The starting design is an antibody Fv set against an XRE family transcriptional regulator from Chloroflexota, possibly just one domain of that protein.

Target: MRARLTERETNDLVFELEERKYGRRFTSMELAQKANVSLDDVNRVENQIPIEDAQVVGRIARALGVRPELLRKIAGCEEMSNDELNQLHACLRQPEGEAAPECAQIGLG

Starting Fv: VH: EVQLVESGGGLVRPGRSLRLSCTVSGFTPNLPPMSWVRQAPGKGLEWISFIRSKSDGGTKEYAASVKGRFTISRDDSKNIAYLQMNSLKTEDTAVYYCTRAHMIRGSDFYYYYLYVWGQGTTVTVSS VL: DIQMTQSPSSLSASVGDRVTITCRTSQDIGNELAWYQQKPGKAPKLLIFDADSLETGVPSRFSGSGSGTVFTLTISSLQPEDFAAYYCQQAYRFPWTFGQGTRLEIK

Predicted complex (target, then binder):
């Protein structure tokens, strides 16, 4: 089944990505600073508002360690299957850089 | 873009009830946290109620001036928020705005700002 | 409840003027303050959130500053479309409260 993520699921995944890559959770401002984007840009992702500027999406995605297409699914702007979500959670249990090859295929670095 | 349209306002006598609706249109994968703010004629803004998203438990907050008389609710399948106003008083006369809130991650807790506002619906309570 | 006091309550100014509106809070709210603009007969519009972050589409002549208990909204060069009411709002604690408003009029 494919579905768009809820706001809670989006924010939980953002926290998990931050913990995986940086060892802690960020505030919205800290993520904006890390990604070199405005607070409004991060706020749009976290509140499931599409961002049309591909460079902004790319910067946030890079800061979180994901490809831009995965970020759009995490933000609830595109659908994610249950299989994709389950695989993403399984991949997030693995340290960055040690993930199995199938994790790169779903867009996790 | 998200648009908010309020409806259900009108002229009613004190003690009566009205239900306001706020229809959310545009791209909205989930019905967001919603708030109601009112403005009496010639006066400033007064926050009156807030409801969190369904995934965040759908919990509700009220200003003291309306608690016990007004009920905020949401119908996520229709993308509509409601404000049920019971036991209306003349001091409830105002333009009622629905708003979409955005959640921001703080150090210890989430907090919200009122990002999108509807154009308002007028409620007049008079004898 | 957190009381919000704006100053001045009303202000007359000319196009091109620099205008500053102050919002004082009865307790420390960190940076959890927003500014709204309301033109006559229209709904309020968010200008600034988190004390100094501009909403997309808001002209750069608007700026916010402050933290804790004192906040300012500045318009660096007033334009004809800026004549409106301005409200601060604390987002720190329920019940959310607004300042009483500042009416900015053309001189």
């Amino acid at each position: 089944m494919r579905a768009r993520l809820t706001e809670r699921e989006t924010n939980d995944l953002v926290f998990e990505l931050e913990e995986r890559k940086y060892g802690r959770r960020f505030t919205s401002m800290e993520l904006a600073q890390k990604a070199n984007v405005s607070l409004d840009d991060v706020n749009r992702v976290e509140n499931q508002i599409p961002i049309e500027d591909a460079q902004v999406v790319g910067r946030i995605a890079r800061a979180l360690g994901v490809r831009p297409e995965l970020l759009r699914k995490i933000a609830g702007c595109e659908e994610m299957s249950n299989d994709e979500l389950n695989q993403l959670h399984a991949c997030l249990r693995q340290p960055e850089g040690e993930a199995a090859p199938e994790c790169a295929q779903i867009g996790l670095g | 873009e998200v648009q908010l349209v309020e409806s259900g306002g009108g002229l009613v006598r004190p003690g009566r009830s009205l239900r306001l609706s706020c229809t959310v249109s545009g791209f909205t994968p989930n019905l967001p946290p919603m708030s109601w703010v009112r403005q009496a004629p010639g006066k400033g803004l007064e926050w009156i109620s807030f409801i969190r998203s369904k995934s965040d438990g759908g919990t509700k907050e009220y200003a003291a001036s309306v608690k016990g008389r007004f009920t905020i609710s949401r119908d996520d399948s229709k993308n509509i928020a409601y404000l049920q106003m019971n036991s209306l008083k003349t001091e409830d006369t105002a333009v009622y705005y629905c708003t979409r809130a955005h959640m921001i991650r703080g150090s210890d807790f989430y907090y919200y700002y009122l990002y999108v506002w509807g154009q308002g619906t007028t409620v007049t309570v008079s004898s | 409840d957190i009381q919000m006091t704006q100053s001045p309550s009303s202000l007359s100014a000319s196009v091109g003027d620099r205008v500053t509106i102050t919002c004082r809070t009865s307790q420390d709210i960190g940076n959890e303050l927003a500014w709204y603009q309301q033109k006559p007969g229209k709904a309020p519009k968010l200008l600034i959130f988190d004390a100094d972050s501009l909403e997309t589409g808001v002209p750069s002549r608007f700026s916010g500053s402050g933290s804790g208990t004192v906040f300012t909204l500045t318009i660096s060069s007033l334009q004809p479309e800026d004549f409106a009411a301005y409200y601060c709002q604390q987002a720190y604690r329920f019940p959310w409260t607004f300042g009483q408003g500042t009416r900015l009029e053309i001189k």

The complexes are computed models, and every binding outcome is a prediction drawn from them, not a measurement. Heavy- and light-chain residues carry H: and L:, target residues have no prefix, and numbering runs sequentially along each chain.

CDR-H3 sits at the center. H:R105 forms salt bridges with E18 and E46, while H:R100, H:H102, H:M103 and H:Y115 make hydrogen bonds along the helix bearing N43 and N47. CDR-H1 rests on loops around R4 and Q48, and CDR-H2 meets T6, E7 and R8. The light chain covers L39 and D40.

## Design 1: H:G106L

H:G106L puts a leucine in CDR-H3, where the glycine only grazes T27. The mutation is predicted to be unfavorable for binding, so the starting design remains the current lead.

The leucine hardly reaches T27 either, although H:R105 gains packing against S28. The contacts don't explain the decline; perhaps the loop needs glycine's backbone freedom.

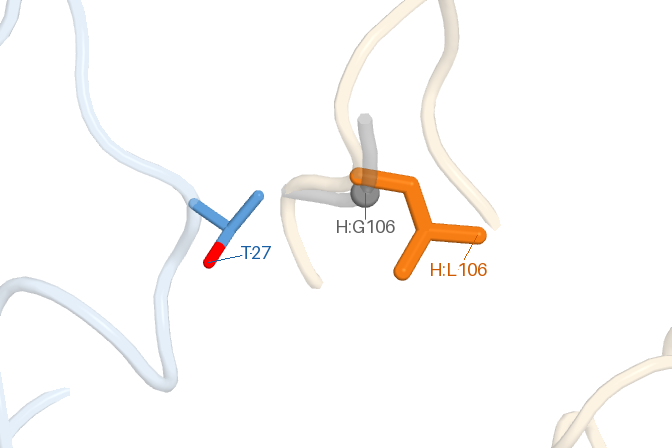
H:G106L beside T27, with the old residue in gray, the new one in orange and the target in blue. Each close-up shows one of several predicted models, with close polar atoms joined by dashes; the text goes by what most predictions agree on, which may be fewer bonds.

## Design 2: H:I104T/H:Y115F

Both mutations lie in CDR-H3, where H:I104 brushes S28 and N43 and H:Y115 hydrogen-bonds to N43. When the pair is modeled, the complex is destabilized, and neither is kept.

No reliable pose emerges. Phenylalanine lacks tyrosine's hydroxyl and threonine offers less hydrophobic surface than isoleucine, so either could be responsible.

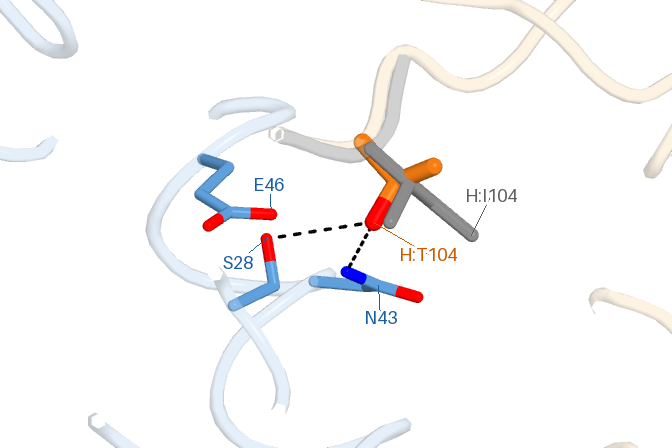
H:I104T with S28, N43 and E46.

## Design 3: H:S55D/H:A101M

In CDR-H2, H:S55 lies against T6 and hydrogen-bonds to the R8 backbone; in CDR-H3, H:A101 just reaches N47. The double mutant is predicted to perform far worse than the current lead.

Its placement is too uncertain to read contacts from. Aspartate may be repelled by nearby E7 and E9, or methionine may crowd the base of CDR-H3.

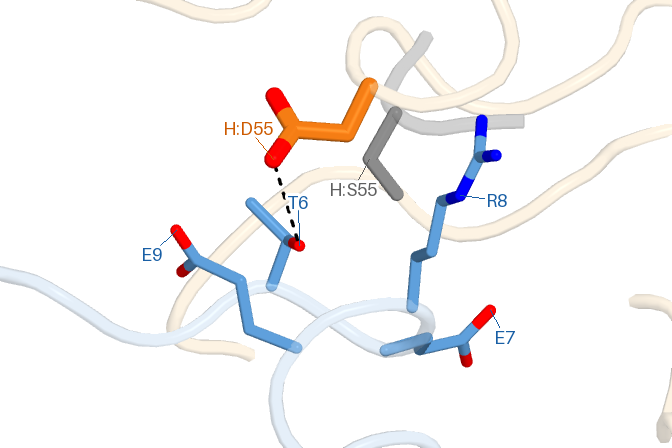
H:S55D with T6, E7, R8 and E9.

## Design 4: L:D50L

L:D50L replaces a CDR-L2 aspartate that rests against L39. The change is predicted to be roughly neutral for binding and is not carried forward.

Leucine sounds like a natural partner for L39, but it makes only glancing contact. Elsewhere, H:Y115 gains packing with I49 and H:R105 loses it with T27. The aspartate's charge appears dispensable.

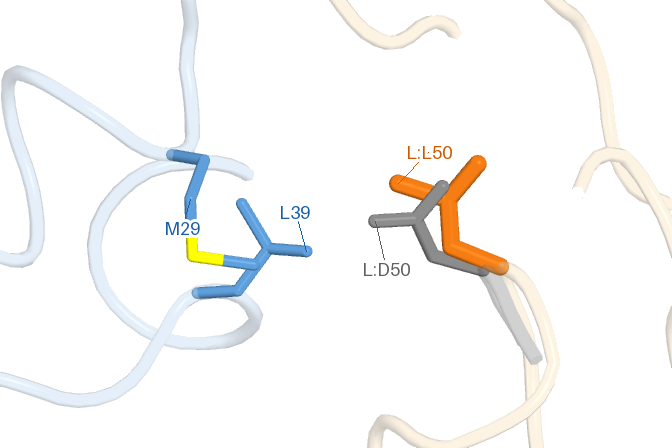
L:D50L with M29 and L39.

## Design 5: H:R105G/L:F49Q

Besides its salt bridges, H:R105 lies against F15 and T27 and hydrogen-bonds with S28 and the F26 backbone. Framework residue L:F49 covers L39 and D40. With both replaced, the modeled complex is strongly destabilized, and the current lead stands.

The Fv cannot be placed with confidence. Losing so well connected an arginine is the obvious suspect, but the aromatic ring goes at the same time and may share the blame.

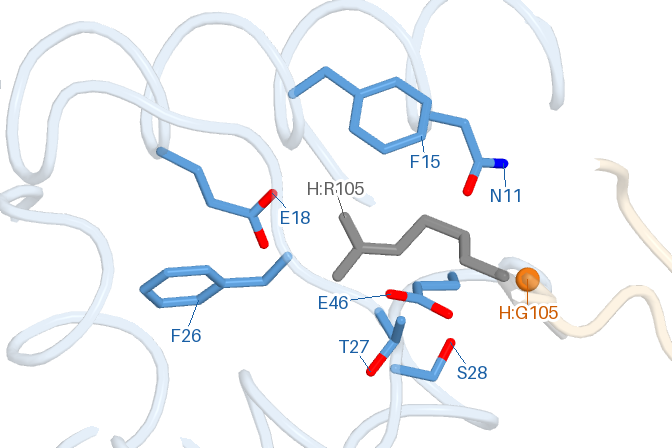
H:R105G, laid onto the earlier design's pose, with target residues including F15, E18, S28 and E46.

## Design 6: H:P29Y

H:P29Y replaces the CDR-H1 proline that nestles against R4 and Q48. This variant is computed to perform worse than the current lead.

Tyrosine keeps the R4 contact but gives up Q48, and H:F27 comes away from R4 and C77. Proline probably shapes the loop so that nearby residues can reach the target.

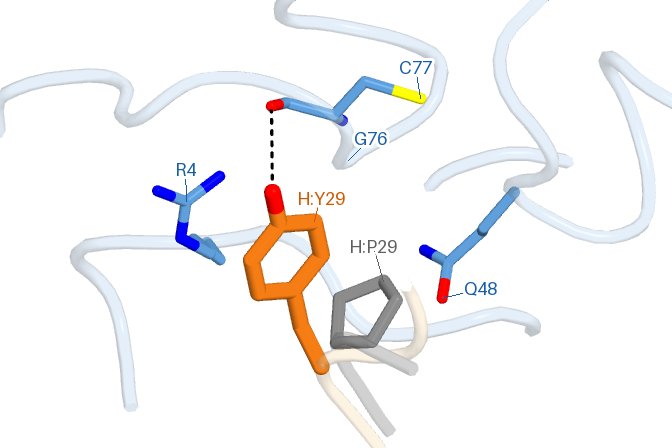
H:P29Y with R4, Q48, G76 and C77.

## Design 7: H:G106Q/L:S53D

H:G106 is the glycine skimming T27, and L:S53 in CDR-L2 leans on L39. Together the mutations are predicted to be highly unfavorable for binding, and both are dropped.

There is no trustworthy pose to inspect. Losing the glycine may again strain the loop, and a carboxylate beside hydrophobic L39 and acidic D40 could add its own cost.

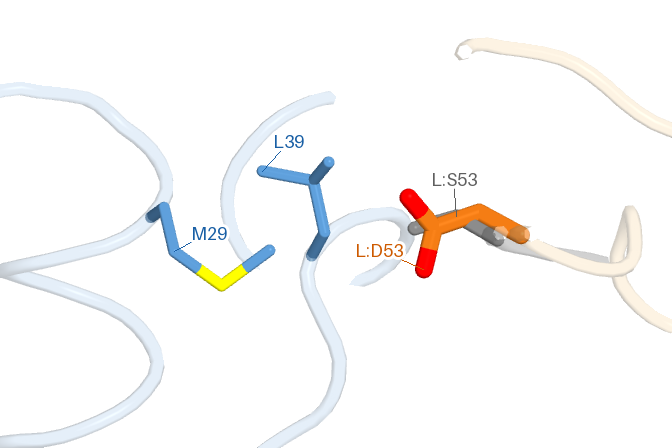
L:S53D with M29 and L39.

## Design 8: L:E55K

L:E55K reverses the charge of a CDR-L2 glutamate lying close to D40. When it is modeled, the complex is greatly stabilized, and this design becomes the current lead.

The lysine scarcely touches D40, so the likely benefit is relief of repulsion between two carboxylates, perhaps with some longer-range attraction. The heavy chain also settles in: H:Y115 gains a hydrogen bond to D40, and both it and H:I104 now pack against N43.

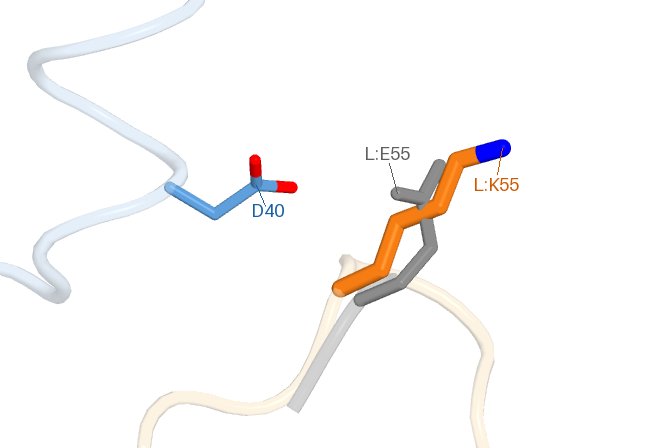
L:E55K beside D40.

## Design 9: H:R100H

H:R100H, made with L:E55K now in place, changes a CDR-H3 arginine that hydrogen-bonds to the N47 backbone. The variant is predicted to fare worse than the current lead.

Histidine makes no consistent contact with the target. It is probably too short to span the gap that arginine bridges.

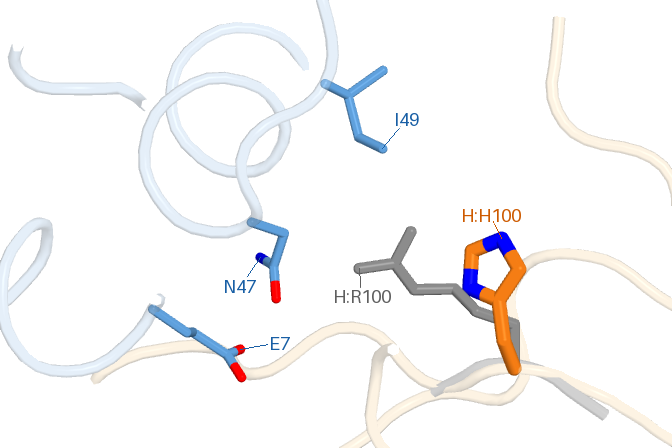
H:R100H with E7, N47 and I49.

## Design 10: H:S53L/L:K55R

H:S53 in CDR-H2 hydrogen-bonds to E7, while L:K55 sits at the edge of D40. The pair is predicted to be unfavorable for binding and is set aside.

Leucine lies against E7 but cannot replace the hydroxyl's bond, and arginine engages D40 as faintly as lysine does. H:N30 gains contact with T6, but H:S55 loses its bond to the R8 backbone and H:Y110 leaves F15. Disrupted hydrogen bonding in CDR-H2 is a plausible cause, though neither mutation is tested alone.

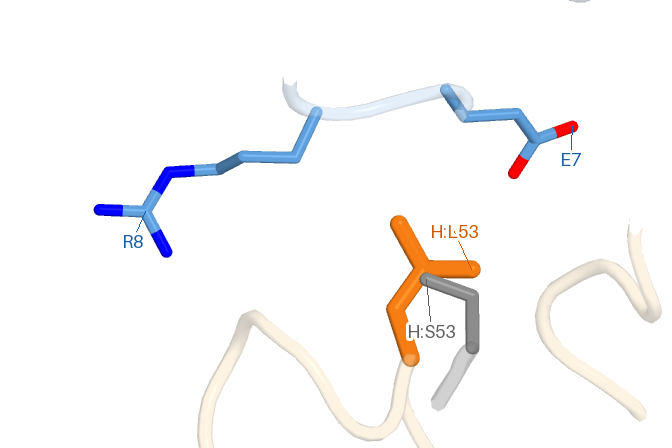
H:S53L with E7 and R8.

## Design 11: H:F27L/L:F49L

Two phenylalanines become leucines: H:F27, which sits against R4, P50 and C77, and L:F49, over L39 and D40. The modeled complex is destabilized, so both rings stay.

H:L27 only grazes R4, and L:L49 holds L39 but not D40. H:P29 also loses Q48, and H:N30 loses its hydrogen bonds to Q48 and the L5 backbone. Leucine seems too small to stand in at one or both sites.

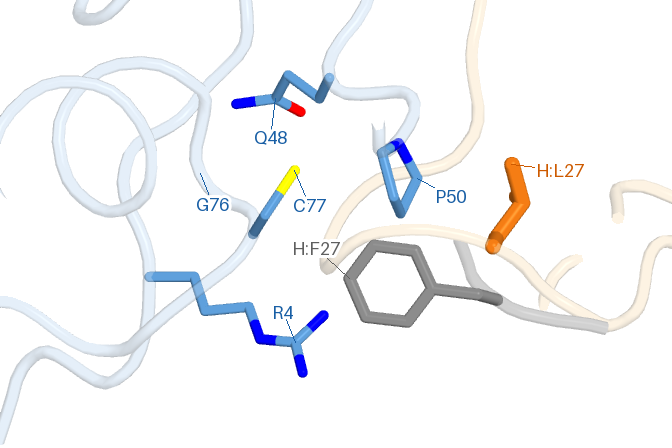
H:F27L with R4, Q48, P50, G76 and C77.

## Design 12: H:P29S

H:P29S puts a small polar residue in place of the proline against R4 and Q48. In the prediction, it performs worse than the current lead.

Serine merely brushes R4, L5 and T6. H:F27 loses C77 and H:N30 loses its bonds to L5 and Q48, although H:S55 gains packing with R8. Since both a large and a small replacement disturb the neighbors, proline's rigid ring is probably what matters.

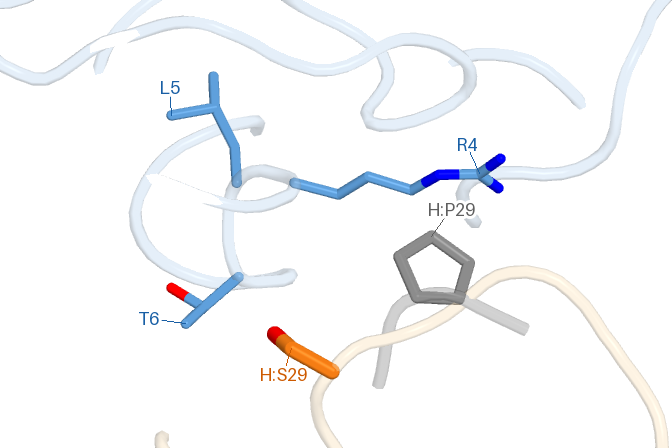
H:P29S with R4, L5 and T6, the old binder laid onto the new pose.

## Design 13: H:M103K/L:N31Y

H:M103 in CDR-H3 hydrogen-bonds through its backbone to N43 and N47, while L:N31 in CDR-L1 has no persistent target contact. The combination is predicted to be favorable for binding and becomes the current lead.

H:K103 forms a salt bridge with E7, packs against it and hydrogen-bonds to N11. Its backbone keeps the bond to N47, though not to N43. L:Y31 still finds no steady partner. The lysine, well suited to this acidic and polar patch, is the likelier contributor, but no design separates the two.

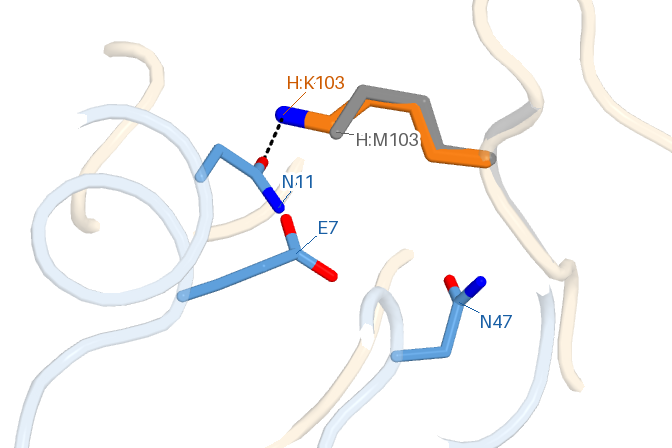
H:M103K with E7, N11 and N47.

## Design 14: H:S55R

H:S55R replaces a serine that now fits against T6 and R8 and hydrogen-bonds to the R8 backbone. When it is modeled, the complex is severely destabilized, and the mutation is discarded.

Arginine retains only packing with R8. H:S53 loses its bond to E7 and H:H102 loses contact with I49, although H:D56 no longer sits close to the like-charged E7. Bulk and positive charge beside R8 probably both hurt. With the paired aspartate in design 3 also faring badly, the site seems to suit a small, neutral residue.

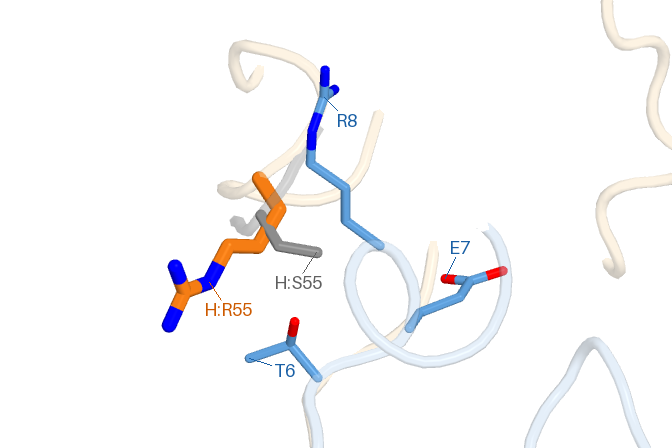
H:S55R with T6, E7 and R8.

## The final design and what the target wants

Design 13 is the best overall, carrying L:E55K/H:M103K/L:N31Y. Its interface is modeled with confidence, and it is predicted to bind far better than the starting Fv.

Final Fv: VH: EVQLVESGGGLVRPGRSLRLSCTVSGFTPNLPPMSWVRQAPGKGLEWISFIRSKSDGGTKEYAASVKGRFTISRDDSKNIAYLQMNSLKTEDTAVYYCTRAHKIRGSDFYYYYLYVWGQGTTVTVSS VL: DIQMTQSPSSLSASVGDRVTITCRTSQDIGYELAWYQQKPGKAPKLLIFDADSLKTGVPSRFSGSGSGTVFTLTISSLQPEDFAAYYCQQAYRFPWTFGQGTRLEIK

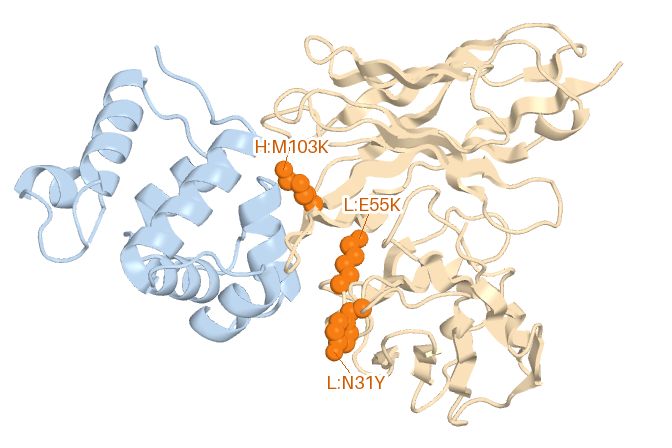
The final complex, with the target in pale blue, the binder in pale orange and the side chains that differ from the start as orange spheres.

The predictions favor a binder that accommodates the target's acidic residues. The clearest case is lysine rather than glutamate at L:55, near D40. Long basic side chains at H:103, facing E7, and H:105, facing E18, also look favored, though that evidence comes from paired mutations.

Elsewhere they favor arginine at H:100 to reach the N47 backbone, proline at H:29, glycine at H:106 and a small hydrogen-bonding residue at H:55. Paired changes give more tentative support to serine at H:53, tyrosine at H:115, isoleucine at H:104 and aromatic rings at H:27 and L:49, while L:50 tolerates leucine. The models argue against acid near D40, bulk where CDR-H2 meets T6 to R8, and replacing the proline and glycine that appear to shape the loops.